# Designing a minibinder against a Helicobacter phosphatase

How do you hold on to a protein surface where oily side chains sit right beside amides and acids? Covering the hydrophobic groups pays, but stripping water from their polar neighbors costs energy unless the binder offers them new partners. That is the problem at this largely helical site on Helicobacter D,D-heptose 1,7-bisphosphate phosphatase. All structures and binding effects here are computed estimates, and none has been tested experimentally.

Target sequence: MRKCAFFDRDGVINEDLGYVYKQKDFIFCDGLFELLKTLKKQNYLLLVMTNQSGIARGYYTQEDLFILHQYMQDTLTHKLGFCFDRIYHCPHLPSQNCECRKPNIGMVKAALKDFEIDLKQSFFVGDNITDMQCAENAGIWGKFLLQKDEKNTESSQHSIKNLQKISTLHQLHSIIQANES

Starting minibinder, 67 residues: MKLRLFIPPRYQNEAEFAAHVKYLARLFRDPEYQSPEDRAYIRSVFEEMLRRHPQYARFRSKLSLFE

Predicted starting complex, target first:
Amino acid sequence: MRKCAFFDRDGVINEDLGYVYKQKDFIFCDGLFELLKTLKKQNYLLLVMTNQSGIARGYYTQEDLFILHQYMQDTLTHKLGFCFDRIYHCPHLPSQNCECRKPNIGMVKAALKDFEIDLKQSFFVGDNITDMQCAENAGIWGKFLLQKDEKNTESSQHSIKNLQKISTLHQLHSIIQANES
Amino acid sequence: MKLRLFIPPRYQNEAEFAAHVKYLARLFRDPEYQSPEDRAYIRSVFEEMLRRHPQYARFRSKLSLFE
């Protein structure tokens, strides 16, 4: 069984400009490349879990999303020599009550069919509390909530175990590096 | 700095495979990748896609896009 790093896409991998589906709008977040290098060295499986309601809203298609993700994977492969091992997405509206949209765990369940993952040695990094709820619901041990703003969120989700708030991916990178020694 | 491209281990359906072929064809015509080495490499990526995914063998006719 392998430990896994689960990544939200928008706001974590790429800057969240809203319904990002065009190559020109896909801007990698600061600190991502260094974090991925360290995770790869520590033998983490690297998976993406992204809600993409823009498909159900008609803003872009499955084909548009695939091309964007191919651009992402090619860029990472070119720069780092590796990329994410798999990308999972949910195309539905929140109102459709599907199993795959976070905080539901359908995308994590799909990953568990594709890979042998040790969820108790794994973590999820996301910029929304729904990512942390998804991780809790799935049994993923580590939870990193990326909050770039100093806004007060302390009153929400105190029941989510092993949750750490971070303000940058560099901060997460430092935490992961410290575990190496 | 050598061009390195990713081949997905699976495609959800034929439309995704077709989309990847179109994307590679655009790269093949991109002014940044006109060296003989880059063009040969991009063509080899498409050939490898066909080899790894024999269910999409009908796309071999698209090799003409990489000449």

The binder meets the target with its N-terminal loop and first helix. Each variant is built on the best design so far, the incumbent, and its replacements are kept only if it comes out ahead. Replacements always refer to binder residues.

1. Against the target, the Phe6→Ile, Arg10→Leu variant is predicted to perform worse than the incumbent. In the starting loop, Phe6 rests against target Gln73 and Cys83 while its backbone hydrogen-bonds to Gln70 and Asp74. Binder Arg10 forms a salt bridge with target Asp114. The variant has no reliable placement, and either replacement could be responsible.

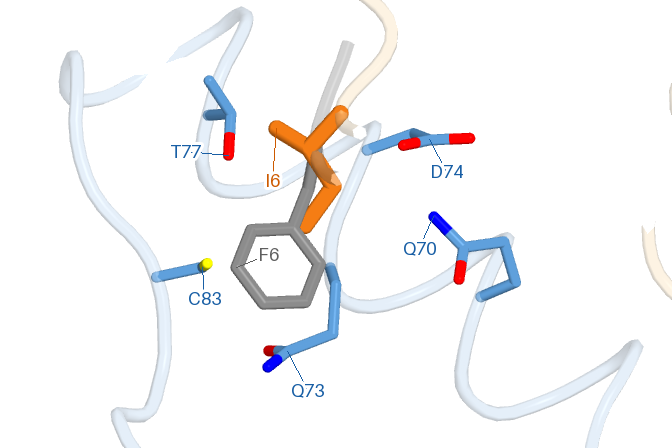
Phe6→Ile near target Gln70, Gln73, Asp74 and Cys83, with the old side chain gray, the new one orange and target residues blue. Each close-up shows one of several predicted models, with close polar atoms joined by dashes; some don't hold up in repeat predictions, and the text doesn't count them.

2. With Gln12→Ile, the modeled complex seems more loosely bound. This loop glutamine only grazes target Gln62, so its contacts do little to explain why the binder's position becomes uncertain.

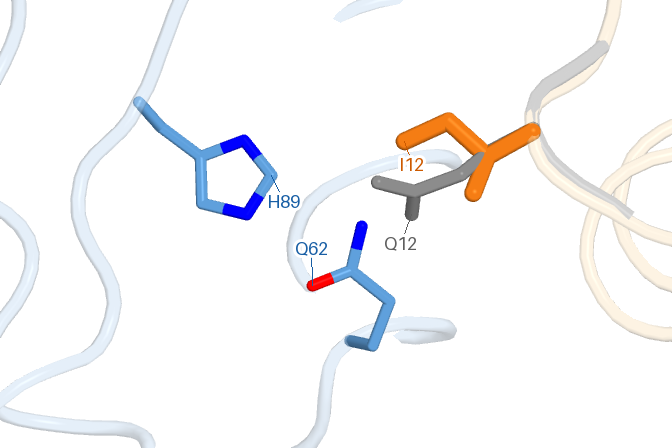
Gln12→Ile near target Gln62 and His89.

3. Grafting Phe6→Asn and His20→Phe onto the incumbent loosens its predicted grip. His20, in the first helix, lies against target Phe66 and Gln70 and hydrogen-bonds to the latter. Phenylalanine cannot make that bond, and asparagine removes the ring at binder position 6. Either loss might account for the poorly defined complex.

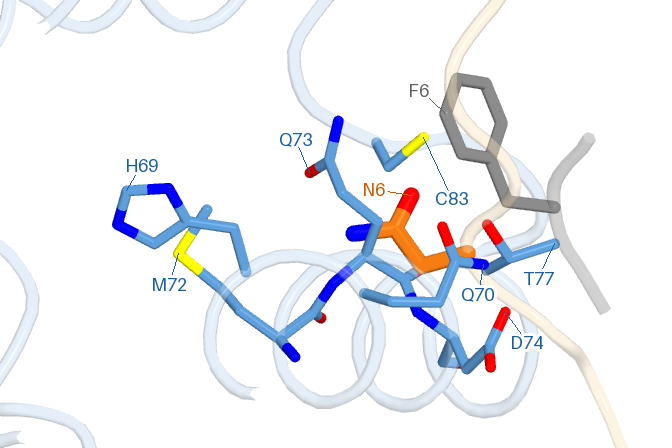
Phe6→Asn, overlaid on the earlier pose, near target Gln70, Gln73, Asp74 and Cys83.

4. The Pro9→Ile, Arg10→Phe variant's predicted affinity decreases. Binder Pro9 merely brushes target Arg86, but its ring restricts the loop backbone. The variant gives up that restraint along with Arg10's salt bridge to target Asp114, and no dependable binding geometry emerges.

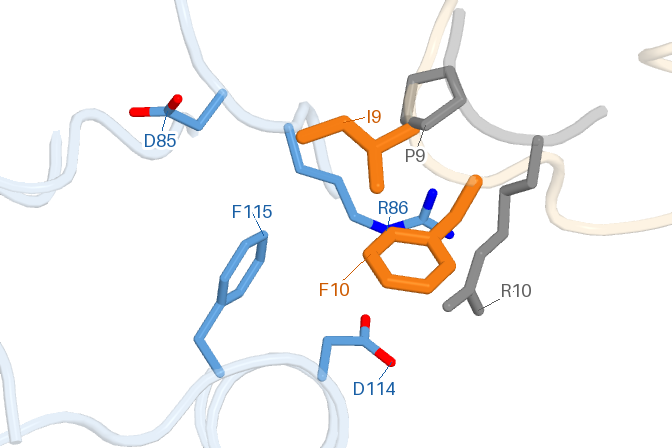
Pro9→Ile and Arg10→Phe near target Arg86 and Asp114.

5. What Tyr23→Arg and Val45→Thr do is boost predicted binding, making this the new incumbent. In the first helix, Tyr23 lies against target Ile67 and Gln70 and hydrogen-bonds to Asp74. Arginine forms a salt bridge with that aspartate, contacts Gln70 and Tyr71, and hydrogen-bonds to the target's Gln23. Charge pairing is a plausible reason for the gain, though Thr45, away from the interface in the second helix, may contribute.

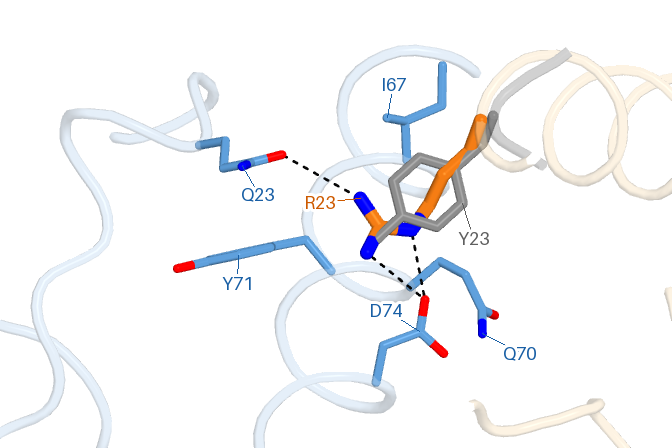
Tyr23→Arg among target Gln23, Ile67, Gln70, Tyr71 and Asp74.

6. Arg4→Ala, Pro8→Ser and Leu27→Arg leave the predicted hold far looser than the incumbent's. Binder Arg4 touches target Thr77 and hydrogen-bonds with His78, Pro8 sits against target Gln70, and Leu27 has no lasting contact. Trimming two contacting loop residues may be why the binder no longer settles, but the three effects cannot be separated.

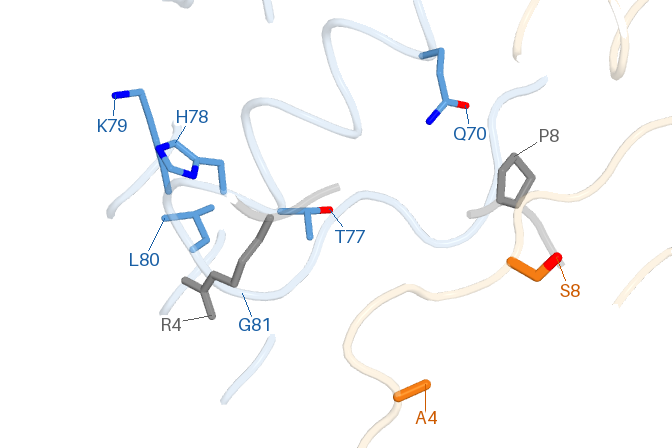
Arg4→Ala and Pro8→Ser, overlaid on the earlier pose, near target Gln70, Thr77 and His78.

7. The Phe6→His, Glu16→Ile, Arg23→Phe variant is predicted to perform far worse than the incumbent. It alters the ring beside target Cys83, the first-helix glutamate against target Phe66, and the charged partner of target Asp74. Phenylalanine cannot form that salt bridge, but with three changes and no trustworthy pose, the cause stays open.

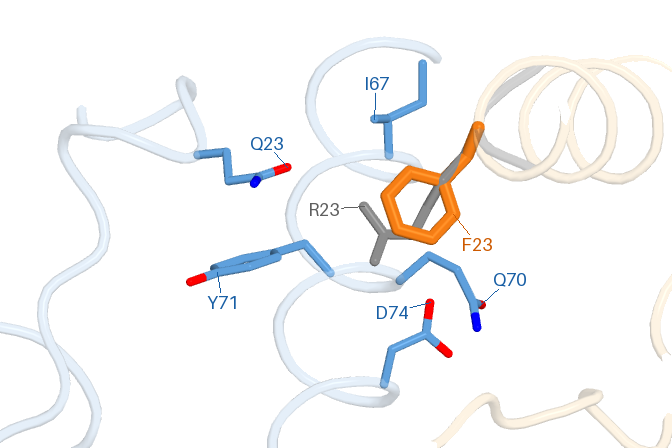
Arg23→Phe, overlaid on the earlier pose, near target Gln70, Tyr71 and Asp74.

8. With Arg23→Tyr and Ser64→Pro, the modeled complex seems much more loosely bound. Restoring tyrosine removes the charge facing target Asp74, and the docking becomes unreliable. Binder Ser64 has no regular target contact, but proline could disrupt the third helix, so this is not a clean test of the arginine.

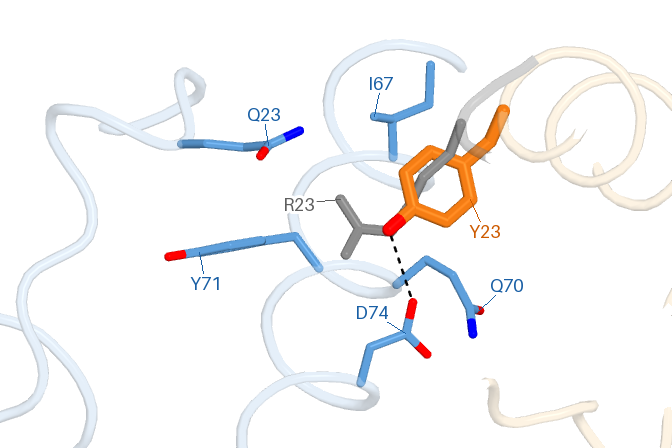
Arg23→Tyr near target Ile67, Gln70, Tyr71 and Asp74.

9. Adding Asp38→Glu improves the predicted grip, and the variant becomes the incumbent. Neither acid engages the target from this second-helix position. Elsewhere, binder Arg4 now leans on target His78 while Met1 lets go of it. Glutamate generally suits helices better than aspartate, so the benefit may come through the fold.

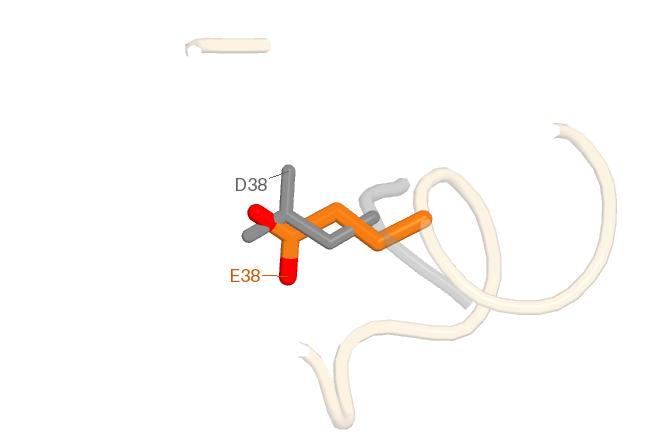
Asp38→Glu, with no target residue close enough to draw.

10. The Arg4→Thr, His20→Gln variant's computed affinity falls. Thr4 stays against target Thr77 and His78 and even adds a hydrogen bond to His78, while Gln20 keeps to target Phe66 and Gln70. However, binder Leu5 loses contact with target Asp74, and binder Arg23 with target Tyr71. A local gain apparently comes with a poorer fit elsewhere.

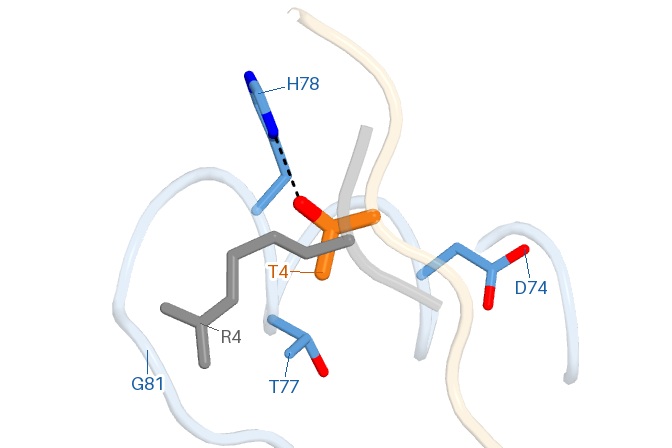
Arg4→Thr near target Thr77 and His78.

11. Arg52→Gln boosts predicted binding and is carried forward. It removes a positive charge from the second helix, where neither side chain has a persistent target contact. The interface offers no explanation.

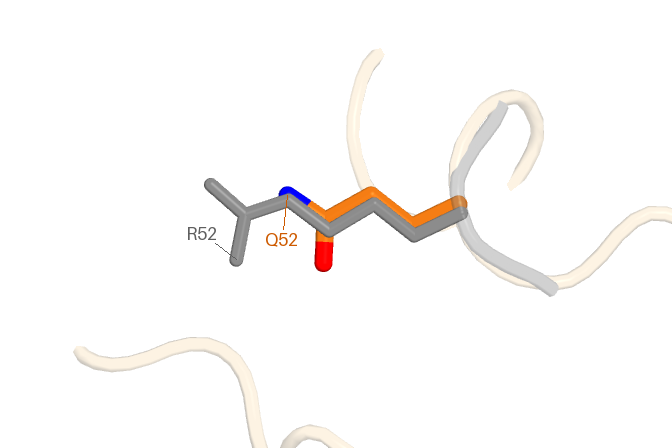
Arg52→Gln, with no target residue within drawing range.

12. Arg10→Asp and Arg23→Asn leave the modeled hold far looser. Both arginines pair with target aspartates, Arg10 with Asp114 and Arg23 with Asp74. The first becomes a like charge and the second a short, neutral amide, which may be why the binder finds no definite position.

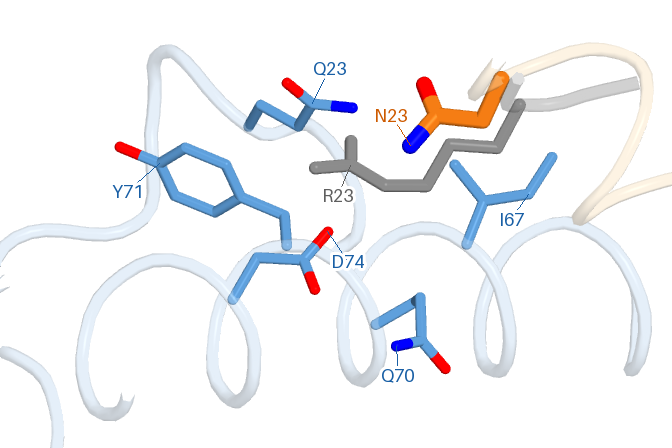
Arg23→Asn near target Gln70, Tyr71 and Asp74.

13. Against the target, the Leu5→Arg variant is expected to perform far worse than the incumbent. This loop leucine lies against target Asp74, yet offering the acid a positive charge yields no convincing complex. Perhaps leucine's compact, nonpolar shape matters, or a second arginine crowds binder Arg23.

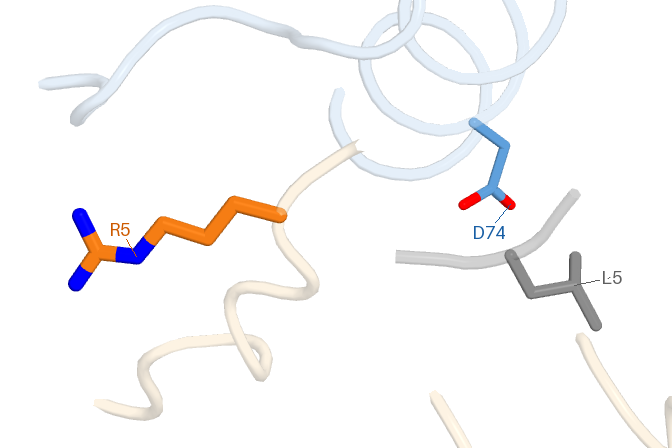
Leu5→Arg, overlaid on the earlier pose, beside target Asp74.

14. With Arg10→Leu, Val21→Ile and Leu65→Asp, the modeled complex seems more tightly bound, and all three are kept. Binder Arg10 pairs with target Asp114 but also sits near positively charged Arg86. Leucine gives up both the attraction and the repulsion, only skimming Arg86. Binder positions 21 and 65, in the first and third helices, stay off the interface, while Lys22 gains contact with target Ile67. No single replacement can be credited, but the Asp114 bridge appears dispensable.

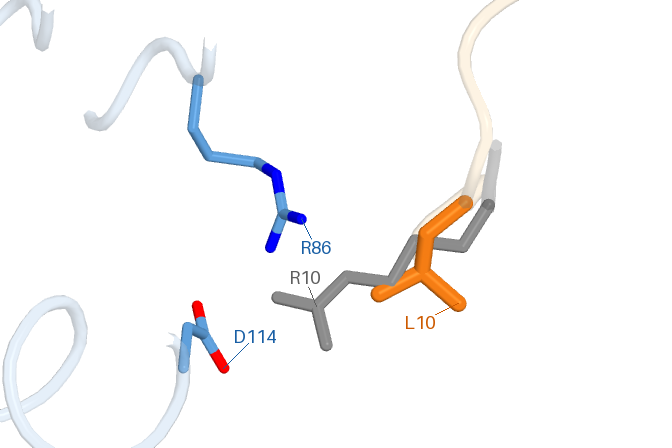
Arg10→Leu near target Arg86 and Asp114.

15. Grafting Leu5→Arg, Leu10→Phe and Arg26→Ser onto the incumbent greatly loosens its predicted grip and leaves the pose unresolved. Binder Leu10 and Arg26 only lightly touch target Arg86 and Ile67, respectively. Leu5→Arg, beside target Asp74, is already costly alone in variant 13, so this says little about its companions.

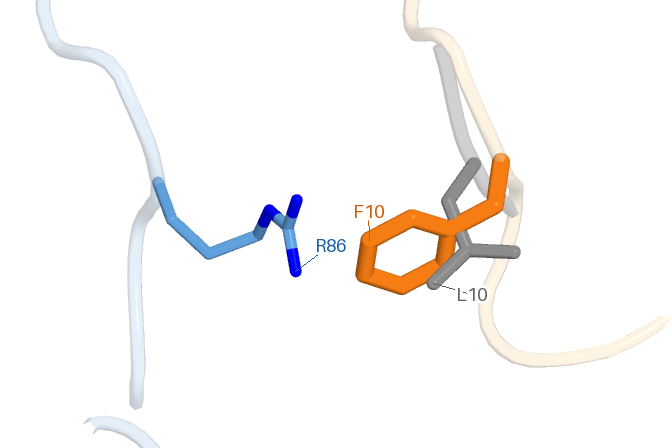
Leu10→Phe, overlaid on the earlier pose, beside target Arg86.

16. The Phe6→Leu variant's predicted affinity drops sharply. Leucine is still hydrophobic, but presents a branched surface to target Gln73 and Cys83 in place of a flat ring. The binder cannot be placed with confidence, suggesting that oiliness alone is not enough here.

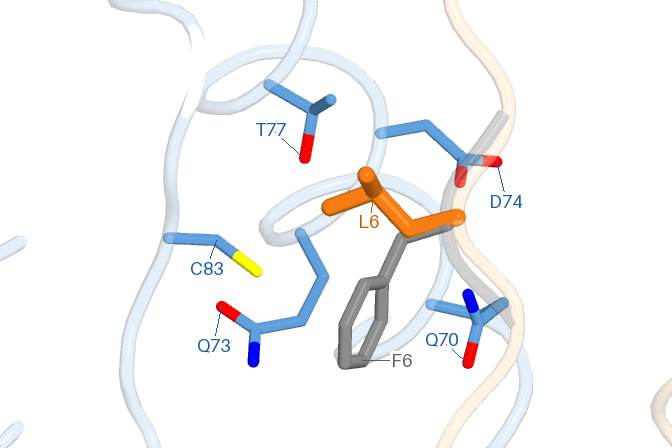
Phe6→Leu, overlaid on the earlier pose, near target Gln73, Asp74 and Cys83.

17. What Phe6→Arg does is greatly reduce predicted binding, leaving no well-defined complex. A long, charged chain seems a poor substitute for the ring against target Gln73 and Cys83. It may also disturb this residue's backbone hydrogen bonds to target Gln70 and Asp74.

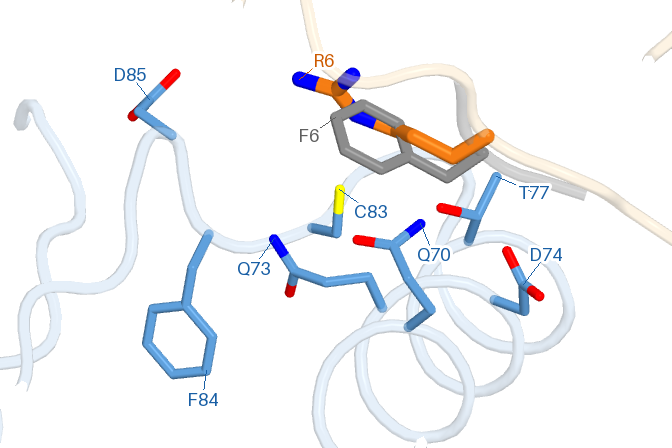
Phe6→Arg near target Gln70, Gln73, Asp74 and Cys83.

18. Phe6→His and Leu10→Phe leave the predicted hold tighter than the incumbent's, and both are kept. His6 preserves the backbone bonds to target Gln70 and Asp74 and the contacts with Gln73 and Cys83, suggesting that a more polar ring also fits. Phe10 rests against target Arg86, which leucine scarcely reaches, and aromatic faces often suit arginine's flat, charged end. Their individual shares are unknown, and both appear earlier in losing combinations, so context matters.

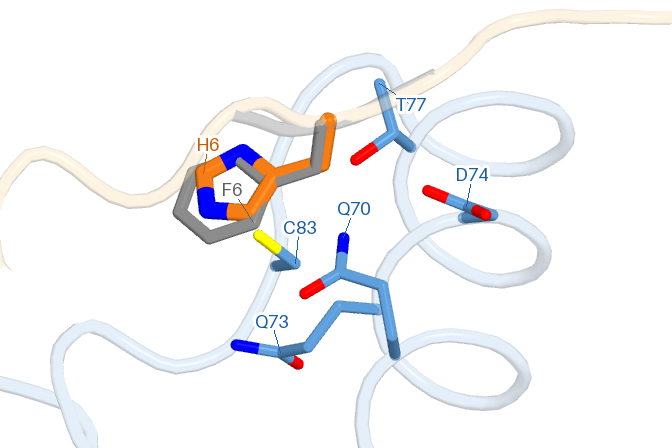
Phe6→His near target Gln70, Gln73, Asp74 and Cys83.

Variant 18 is the best design overall, with a confidently modeled interface and far better predicted binding than the start. It carries Phe6→His, Arg10→Phe, Val21→Ile, Tyr23→Arg, Asp38→Glu, Val45→Thr, Arg52→Gln and Leu65→Asp.

Final sequence: MKLRLHIPPFYQNEAEFAAHIKRLARLFRDPEYQSPEERAYIRSTFEEMLRQHPQYARFRSKLSDFE

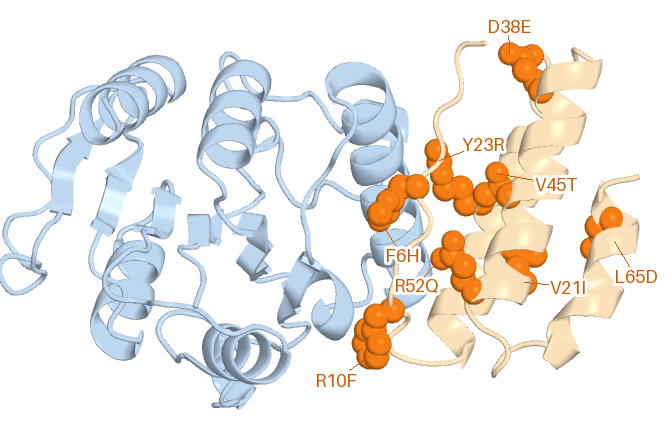
The final complex, with the target pale blue, the binder pale orange and side chains that differ from the start as orange spheres.

So what does this target want? In the binder's loop, the predictions favor a flat ring at position 6, histidine or phenylalanine, against target Gln73 and Cys83, with its backbone bonded to Gln70 and Asp74. They favor keeping binder Leu5 beside target Asp74 and Arg4 along target Thr77 and His78. At binder position 10, the best models put an uncharged, hydrophobic side chain next to target Arg86.

In the first helix, the predictions favor arginine at position 23, paired with target Asp74. Binder Glu16, Ala19 and His20 join the loop's Tyr11 in covering target Phe66, while binder Lys22 pairs with target Glu63, though none of these is tested alone. Off the interface, Glu38 and Gln52 each help in the models.

The clearest things to avoid are arginine at binder position 5, leucine or arginine at 6, and isoleucine at 12. Every variant that gives up binder Arg23 is also predicted to bind far worse, although each carries other replacements too.